Client: The surface to cover is largely greasy and helical, with strand and loop residues beside it and several acidic side chains among the nonpolar ones. It belongs to the head-tail joining protein of Stutzerimonas nitrititolerans. The binder is a 90-residue helical minibinder.

Target sequence: MSEFSQLVDDMDSALFDALSTAVGEHRRPGCRPRSDVQLIIDHNLQQVGPQGLHATDALGISCRCEQVPDVDRGDLFIVGCKRYAVELVLSNDGHVITAACMEIK

Starting binder sequence: MEREKRFIDFLKELEEKVESDDDDPVSVDEVEKEFDEFIKSYNFPEDFRRFLRHMVKYLKRVLRMKPRKKDLEEVLDIMIEQFKKALEVQ

Computed backbone of the complex, before any changes:
Amino acid sequence: MSEFSQLVDDMDSALFDALSTAVGEHRRPGCRPRSDVQLIIDHNLQQVGPQGLHATDALGISCRCEQVPDVDRGDLFIVGCKRYAVELVLSNDGHVITAACMEIK
Amino acid sequence: MEREKRFIDFLKELEEKVESDDDDPVSVDEVEKEFDEFIKSYNFPEDFRRFLRHMVKYLKRVLRMKPRKKDLEEVLDIMIEQFKKALEVQ
């Protein structure tokens, strides 16, 4: 592990500690769930798109690749009694994954 | 050394702006410009440049989330400390 990779991991850990709004599970059908996942939930993902209204209902959920190596459409993030289905992976830079998610009941 | 200090001062000025300013958001475009100018200002090692690009990506994301001022101040404190550590490593 390079010294700079460790600095990135340290920074990510500190930032998630500061900004995390939730700790929950990541679950994919047929796979073992991952627990104690630090999550940053962004309710302000998008205000208005052209012709589109879809992003106004979506939530941005970010997690660390160290805890959740990959995220795909159909995965679930579970926080307490709330469940969020992944609709689209917005970014993955090898350290942090951010996904557009919708709450399901 | 002087450019690095000026960059630290920039980050501290952002923090002061957040602390004292009730309604004006920090401009994502201005932050990106300052990071880009710093990265281009010197032939830094590639690992250091990647660290800086990761830092600005995070800061831009945080700013777009429109966090509470207290949370943004803590983020900036963390980033200043990590930047200083990165300078010692290179």
């Amino acid at each position: 592990m390079s010294e700079f990779s460790q600095l990135v991991d340290d920074m990510d850990s500190a930032l998630f500690d500061a900004l995390s709004t939730a700790v929950g599970e990541h679950r994919r059908p047929g796979c073992r769930p991952r627990s104690d996942v630090q999550l940053i939930i962004d309710h302000n993902l998008q205000q208005v798109g052209p012709q589109g209204l879809h992003a106004t209902d979506a939530l941005g959920i970010s997690c660390r690749c160290e805890q959740v190596p990959d995220v795909d459409r159909g995965d679930l993030f579970i926080v307490g009694c709330k469940r969020y289905a992944v609709e689209l992976v917005l970014s993955n830079d090898g350290h942090v994954i951010t996904a557009a998610c919708m709450e399901i009941k | 050394m002087e450019r690095e200090k000026r960059f630290i001062d920039f980050l501290k000025e952002l923090e002061e702006k957040v602390e004292s300013d009730d309604d004006d958001p920090v401009s994502v475009d201005e932050v990106e410009k300052e990071f880009d100018e710093f990265i281009k200002s010197y032939n830094f090692p590639e690992d250091f440049r990647r660290f800086l690009r990761h830092m600005v990506k995070y800061l831009k994301r945080v700013l777009r989330m429109k966090p509470r001022k207290k949370d943004l101040e803590e983020v900036l404190d963390i980033m200043i400390e990590q930047f200083k550590k990165a300078l010692e490593v290179q």

How does the starting design sit on that surface?

Consultant: Through its third and fourth helices. On helix 3, binder Phe48 and Phe51 meet target Phe4, and Phe51 also reaches Leu7, Val8 and Met11. Binder His54 hydrogen-bonds to target Asp12, Tyr58 lies against Asp12, Leu15 and Phe16, and Lys57 forms a salt bridge with Asp93. On helix 4, binder Val75, Ile78, Gln82, Lys85 and Val89 run along the target's helical face from Leu19 back to Glu3. Structures and outcomes alike are computed: the verdicts below rest on predicted interface scores, not on measured affinities.

Client: The starting design is the first reference. What does R64E/M79L do, reversing a charge on helix 3 and changing one nonpolar side chain for another on helix 4?

Consultant: It ranks about level, so the reference stays. Binder residue 64 only grazes target Asn44 before and after, and residue 79 keeps its light touch on Met11 and Leu15. Binder Arg61 loses a hydrogen bond to Thr98, while His54 gains contact with Met11. Both replaced side chains sit at the margin of the interface, which probably explains the small effect.

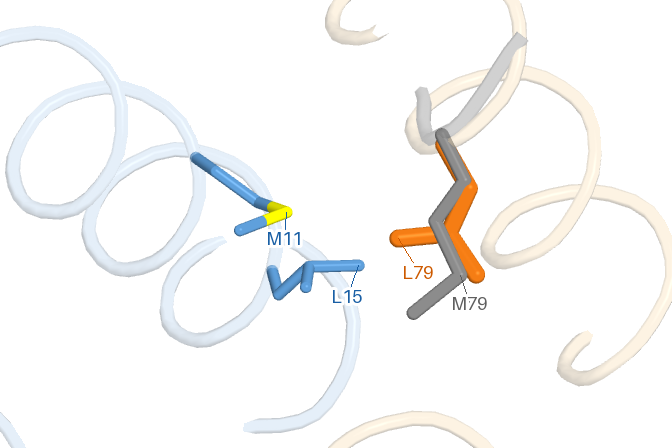
Close-up of M79L near target Met11 and Leu15, with the old side chain gray, the new one orange and the target residues blue. Each close-up shows one of several predicted models, with close polar atoms joined by dashes; only those that persist from model to model count as bonds in the text.

Client: Next, Q82I/A86W on helix 4. One polar side chain becomes nonpolar, and a very small one becomes very large.

Consultant: This step is far inferior by the score, and the reference is kept. In the reference, binder Gln82 lies against target Met11 and Ala86 lightly touches Phe4 and Leu7. With the pair in place, the model no longer settles on a reliable arrangement, so the new contacts cannot be read. Nor can the loss be assigned to either replacement.

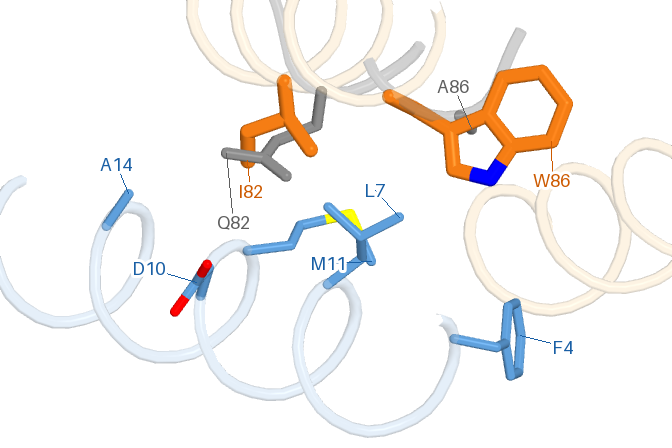
Close-up of Q82I/A86W with target Phe4, Leu7, Asp10, Met11 and Ala14.

Client: And F48H/F51L, which removes two aromatic rings from helix 3, leaving an imidazole at one position?

Consultant: The predicted ranking hardly moves, and the reference stands. Binder His48 still rests on target Phe4, as Phe48 does. Leu51 keeps only Met11, where Phe51 also reaches Phe4, Leu7 and Val8. Elsewhere, binder His54 gains Met11, Arg61 gains Ile40 and Val62 gains Leu19, though Met65 loses Asp42. Those gains may offset the narrower contact at 51.

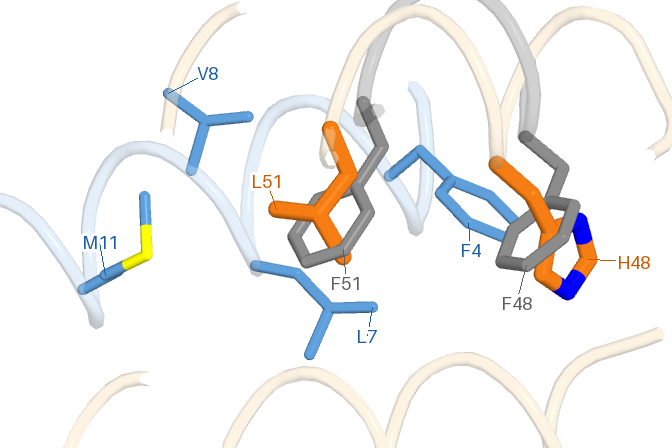
Close-up of F48H/F51L with target Phe4, Leu7, Val8 and Met11.

Client: What about H54M/V75A/M79V, with one replacement on helix 3 and two on helix 4?

Consultant: It performs about equally in silico, so nothing is carried forward. Binder Met54 touches target Val8, Asp93 and His95 but gives up His54's hydrogen bond to Asp12. Ala75 loses Val75's contact with Leu15 and Leu19, and Val79 has no lasting contact. In partial exchange, binder Tyr58 reaches Met11, Val62 reaches Leu19, and the side chain of Gln82 hydrogen-bonds to the backbone of Leu7. The contacts don't show which change matters most.

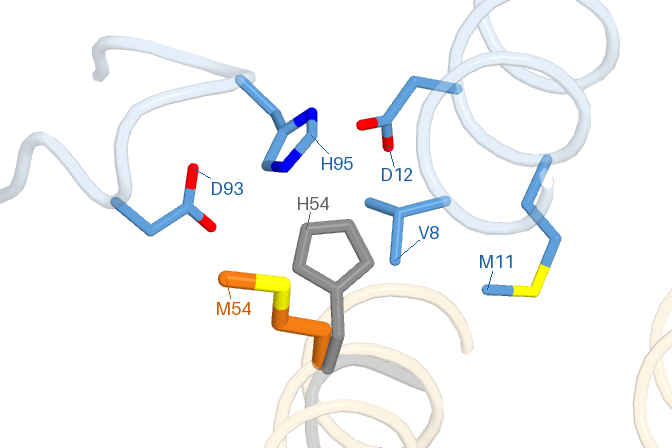
Close-up of H54M with target Val8, Met11, Asp12, Asp93 and His95.

Client: Now Q82M alone, which replaces a polar side chain with a nonpolar one.

Consultant: It far outperforms the reference in silico and becomes the new reference. Binder Gln82 contacts only target Met11; Met82 contacts Leu7, Asp10 and Met11. His54 also gains Met11 and Val62 gains Leu19, while Val75 loses Leu15. A likely reason is that a nonpolar side chain suits the greasy surface of Leu7 and Met11 better than an amide does.

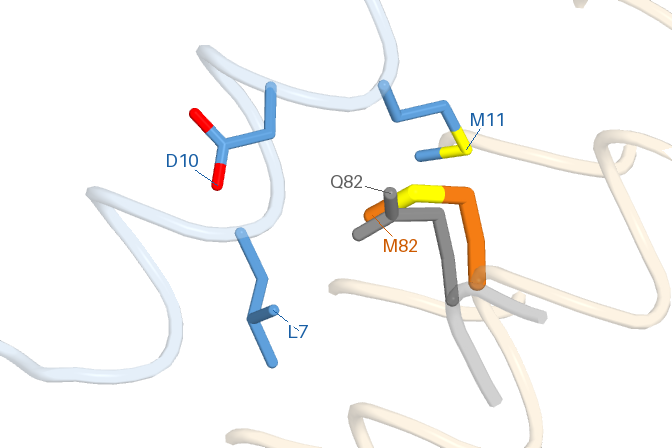
Close-up of Q82M with target Leu7, Asp10 and Met11.

Client: With Met82 in place, what does F51M do on helix 3?

Consultant: It is predicted to weaken binding, and the reference remains. Binder Phe51 spans target Phe4, Leu7, Val8 and Met11; Met51 keeps only Val8. Met82 and Val89 also lose Leu7, although Val75 regains Leu15. Losing that broad aromatic contact is the probable cost. F48H/F51L narrows the contact too, but there other contacts appear around it.

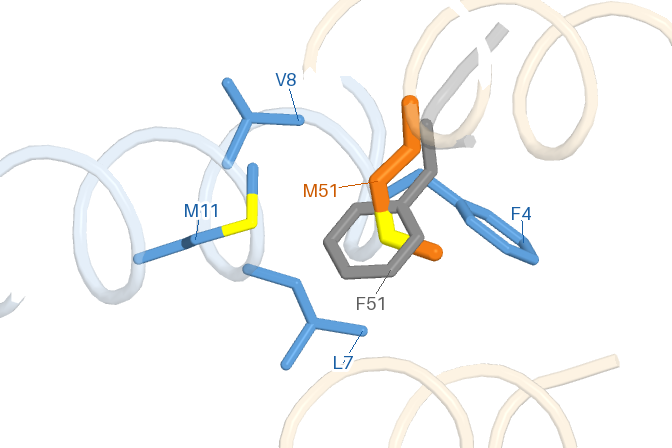
Close-up of F51M with target Phe4, Leu7, Val8 and Met11.

Client: R61E/R64Q/V89A removes two positive charges from helix 3 and trims a side chain on helix 4. How does it rank?

Consultant: Far worse, so the reference is unchanged. In this reference, binder Arg61 rests on target Ile40 and hydrogen-bonds to Ser62 and Thr98. Arg64 forms a salt bridge with Asp42, and its backbone hydrogen-bonds to Asn44. Glu61 and Gln64 merely skim their neighbors. Ala89 keeps Glu3 but loses Phe4 and Leu7. Losing the salt bridge to Asp42 is a plausible contributor, though the three replacements cannot be separated.

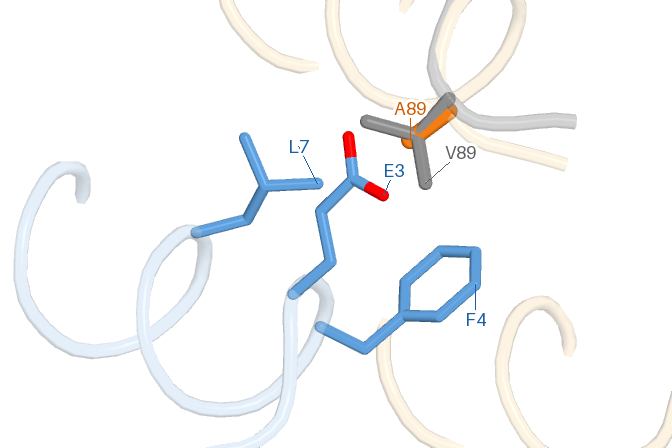
Close-up of V89A with target Glu3, Phe4 and Leu7.

Client: V75A on its own, then: a smaller nonpolar side chain on helix 4?

Consultant: It scores about the same, and the reference stays. Binder Ala75 still contacts target Leu19, just as Val75 does, and Met79 gains contact with Leu15. The retained contact probably accounts for the small effect.

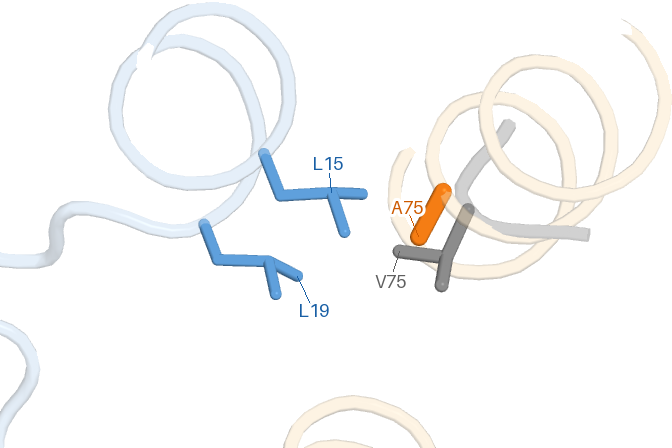
Close-up of V75A with target Leu15 and Leu19.

Client: What happens with R64H/K85W, one replacement on each of the two contacting helices?

Consultant: The step is predicted to destabilize the complex strongly, and it is not kept. Binder His64 has no lasting contact, so Arg64's salt bridge with target Asp42 and its backbone hydrogen bond to Asn44 both go. Trp85 still meets Leu7, as Lys85 does, but Phe51 loses Val8. The lost salt bridge may contribute; the bulk of Trp85 cannot be ruled out.

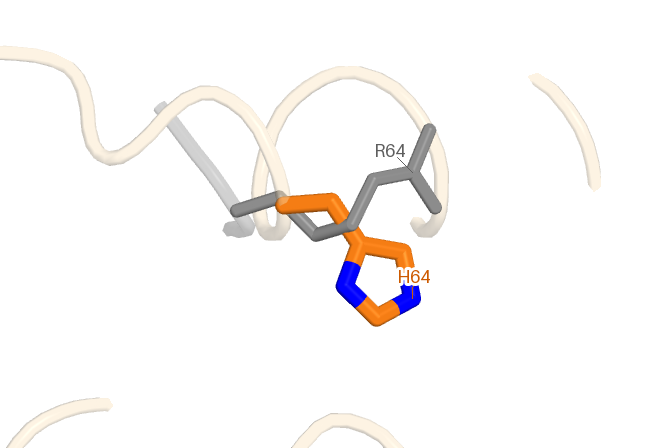
Close-up of R64H, with the old binder laid onto the new pose and no target residue close enough to be drawn.

Client: Y58W/M82F enlarges an aromatic side chain on helix 3 and introduces one on helix 4. Does it help?

Consultant: It outperforms the reference in silico and replaces it. Binder Trp58 keeps Tyr58's hydrogen bond to target Asp12 and its contacts with Asp12, Leu15 and Phe16, then adds Leu19, Ile40 and Val96. Phe82 touches the same Leu7, Asp10 and Met11 as Met82. Among the neighbors, Arg61 gains Val96 and Val75 gains Leu15, while His54 loses Met11 and Val62 loses Leu19. The backbone hydrogen bond to Asn44 passes from Arg64 to Met65. The larger nonpolar surface of Trp58 is a likely contributor, but the pair shares the credit.

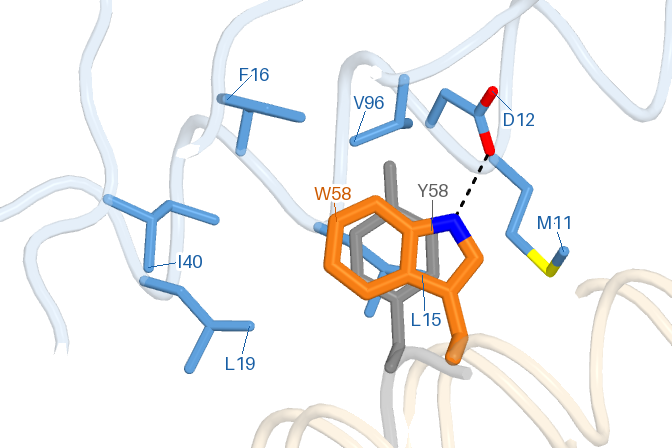
Close-up of Y58W with target Met11, Asp12, Leu15, Phe16, Leu19, Ile40 and Val96.

Client: From this reference, R61L/F82M puts methionine back at 82 and removes a charge at 61. What changes?

Consultant: Very little by the score, and the reference holds. Binder Met82 keeps all of Phe82's contacts: target Leu7, Asp10 and Met11. Leu61 loses Arg61's contact with Val96 and only brushes Asp42 and Ser62. Methionine and phenylalanine may be nearly interchangeable at 82, although the replacement at 61 could mask a difference.

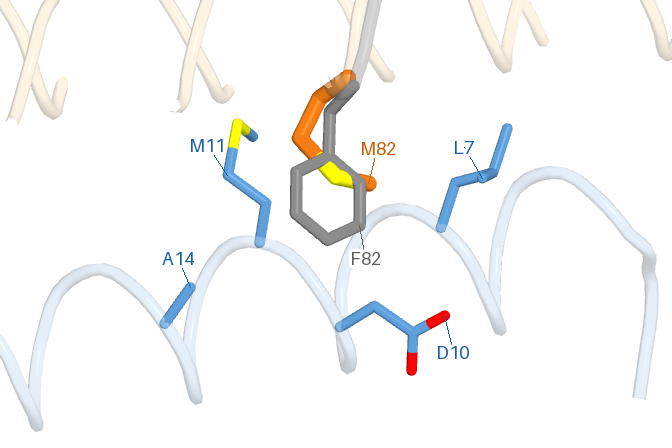
Close-up of F82M with target Leu7, Asp10, Met11 and Ala14.

Client: F51K/E74H places a positive charge at 51 and removes a negative one at 74. How does that fare?

Consultant: It is far inferior by the score, so the reference is retained. The whole pose shifts. Binder Lys51 keeps only target Val8 from Phe51's set, and His74 contacts Ala14 instead of Ala18. Asp47 loses Phe4, His54 loses Val8 and Trp58 loses Asp12. New contacts from Met55 to Val8, and from Met65 and Pro67 to Leu19, do not rescue the ranking. A charged side chain probably suits this nonpolar spot poorly, but E74H may also play a part.

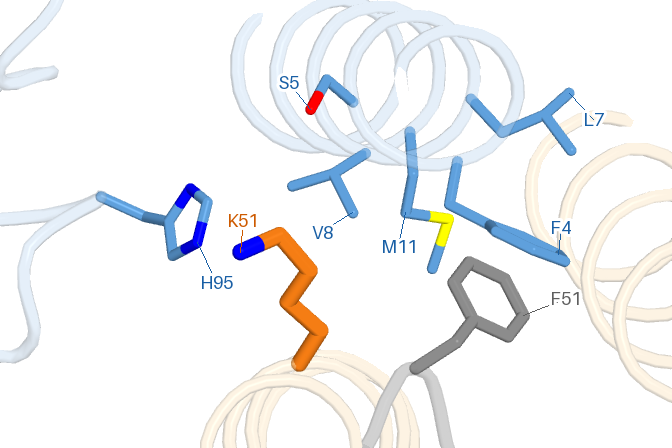
Close-up of F51K with target Phe4, Ser5, Leu7, Val8, Met11 and His95.

Client: And F48D, swapping an aromatic ring for a negative charge on helix 3?

Consultant: It ranks worse, and the reference remains in place. Binder Phe48 rests against target Phe4, while Asp48 just skims it. A small, charged side chain is likely a poor partner for that aromatic ring. His48, which retains the contact, does not lower the ranking in its own pairing.

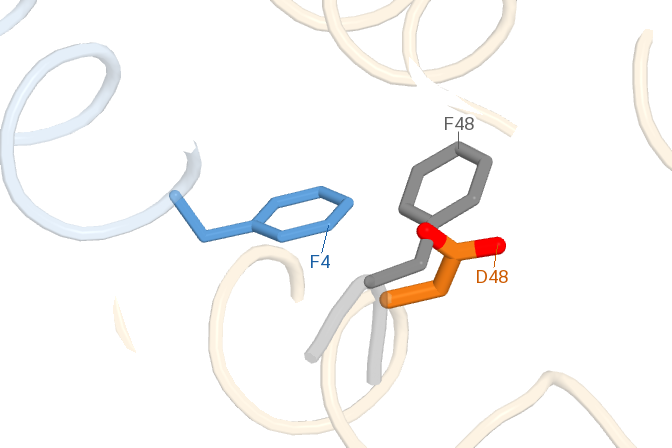
Close-up of F48D with target Phe4.

Client: Does Q90E matter, adding a negative charge at the binder's last residue?

Consultant: It makes no real difference to the predicted ranking, so the reference stays. Both Gln90 and Glu90 touch target Phe4 only lightly, and such a peripheral position probably has little leverage.

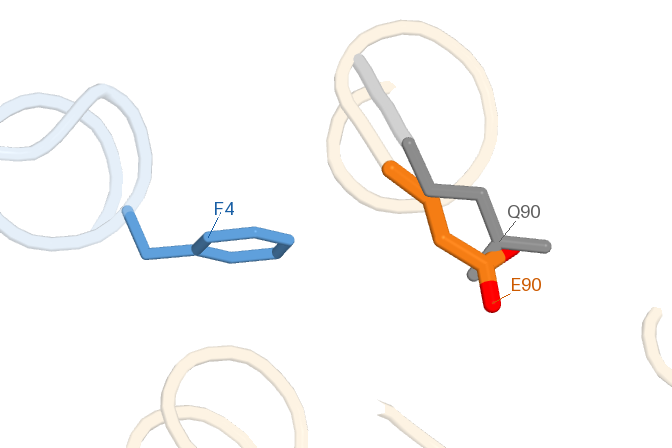
Close-up of Q90E with target Phe4.

Client: What if the same replacement comes with a more polar side chain next door, as V89T/Q90E?

Consultant: The score again stays roughly level, and nothing is carried forward. Binder Thr89 keeps Val89's contacts with target Glu3 and Phe4 and adds Leu7. Glu90 still only grazes Phe4. Threonine is close to valine in size, which probably lets it keep the contact.

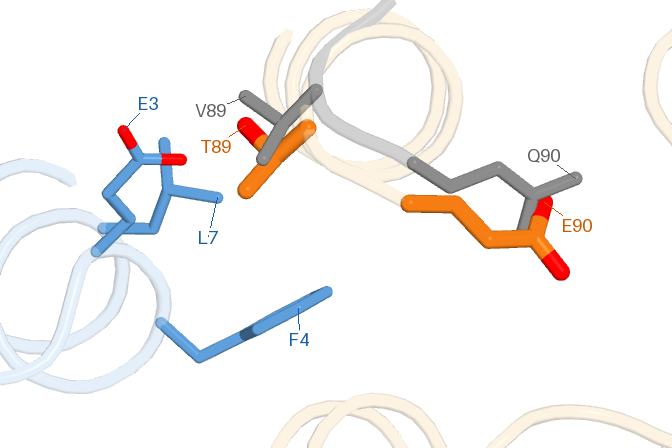
Close-up of V89T/Q90E with target Glu3, Phe4 and Leu7.

Client: K17L/H54Q/Q90V changes helix 1, helix 3 and the end of the chain together. How does it compare?

Consultant: It underperforms in silico, leaving the reference as it is. Position 17 has no lasting target contact in either form. Binder Gln54 keeps His54's hydrogen bond to target Asp12 and contact with Val8, and gains Met11, but loses His95. Val90 now rests on Phe4. Phe82 trades Leu7 for Ala14, and Val62 gains Leu19. Losing the aromatic ring at 54 may hurt, but the three replacements are not isolated.

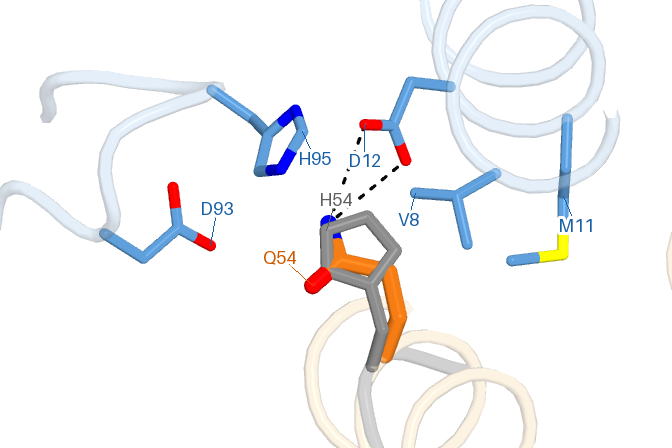
Close-up of H54Q with target Val8, Met11, Asp12, Asp93 and His95.

Client: M1S/H54Y/P67I keeps an aromatic ring at 54 but makes it larger, with changes at the first residue and in a loop. What is the result?

Consultant: This step is superior by the score and becomes the reference. Binder Tyr54 keeps His54's hydrogen bond to target Asp12 and its contacts with Val8, Asp12 and His95, and adds Met11. Ile67 lightly touches Leu19, where Pro67 has no lasting contact. Position 1 stays clear of the target, and Trp58 loses its packing against Asp12. The larger ring at 54 is the likeliest contributor, though the other two are not ruled out.

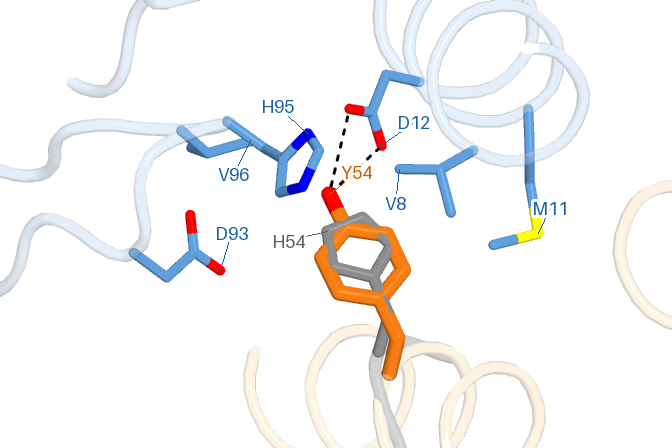
Close-up of H54Y with target Val8, Met11, Asp12, Asp93, His95 and Val96.

Client: Then K66P, which puts a rigid, uncharged residue in the loop after helix 3?

Consultant: The ranking is essentially unchanged, so the reference is kept. Binder Pro66 rests against target Asn44, which Lys66 only grazes. The added contact brings no clear predicted benefit, and the contacts don't explain why.

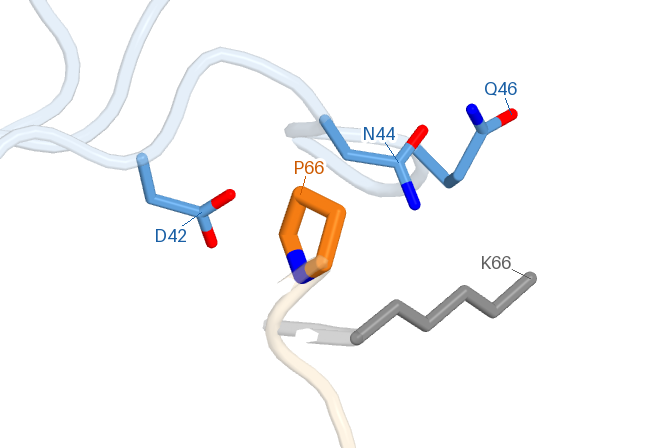
Close-up of K66P with target Asp42, Asn44 and Gln46.

Client: Which design stands as the overall best?

Consultant: The one carrying M1S/H54Y/P67I on top of Y58W and phenylalanine at 82. It ranks far better than the starting design, and its predicted interface is confident. Whether it really binds is unknown.

Final binder sequence: SEREKRFIDFLKELEEKVESDDDDPVSVDEVEKEFDEFIKSYNFPEDFRRFLRYMVKWLKRVLRMKIRKKDLEEVLDIMIEFFKKALEVQ

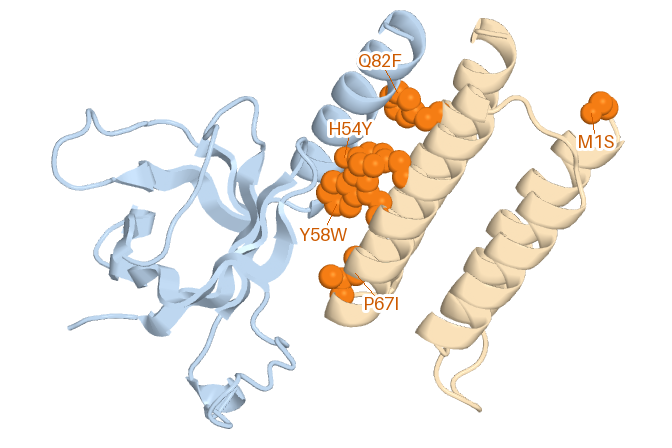
The whole final complex, with the target pale blue, the binder pale orange and the side chains that differ from the start shown as orange spheres.

Client: What, then, does this target want from a binder?

Consultant: The predictions favor a broad nonpolar and aromatic face on helices 3 and 4, with polar contacts at its edges.

The clearest lesson is at binder position 82, beside target Leu7 and Met11. Methionine there is far better than glutamine, and phenylalanine also serves well. Isoleucine appears only alongside A86W, so its failure is not a verdict on isoleucine.

At 51, phenylalanine spans Phe4, Leu7, Val8 and Met11. Methionine alone ranks worse, and lysine fails in a pair. Leucine holds level only beside F48H, in the earliest reference. At 48, a ring that can rest on Phe4 is favored, and aspartate is best avoided.

At 58 and 54, large aromatic side chains that also hydrogen-bond to Asp12 look favorable. Tryptophan and tyrosine, respectively, appear in the improved designs, but always with other replacements.

Around the edge, keeping Arg64 near Asp42 seems prudent once their salt bridge has formed, since both steps that remove it rank far worse, though each carries other changes. Lys57 pairs with Asp93 throughout the starting and final designs, but is never tested. Position 75 tolerates alanine, and 89 appears to tolerate threonine. Large side chains at 85 or 86 call for caution, because tryptophan at either one appears only in a far worse pairing.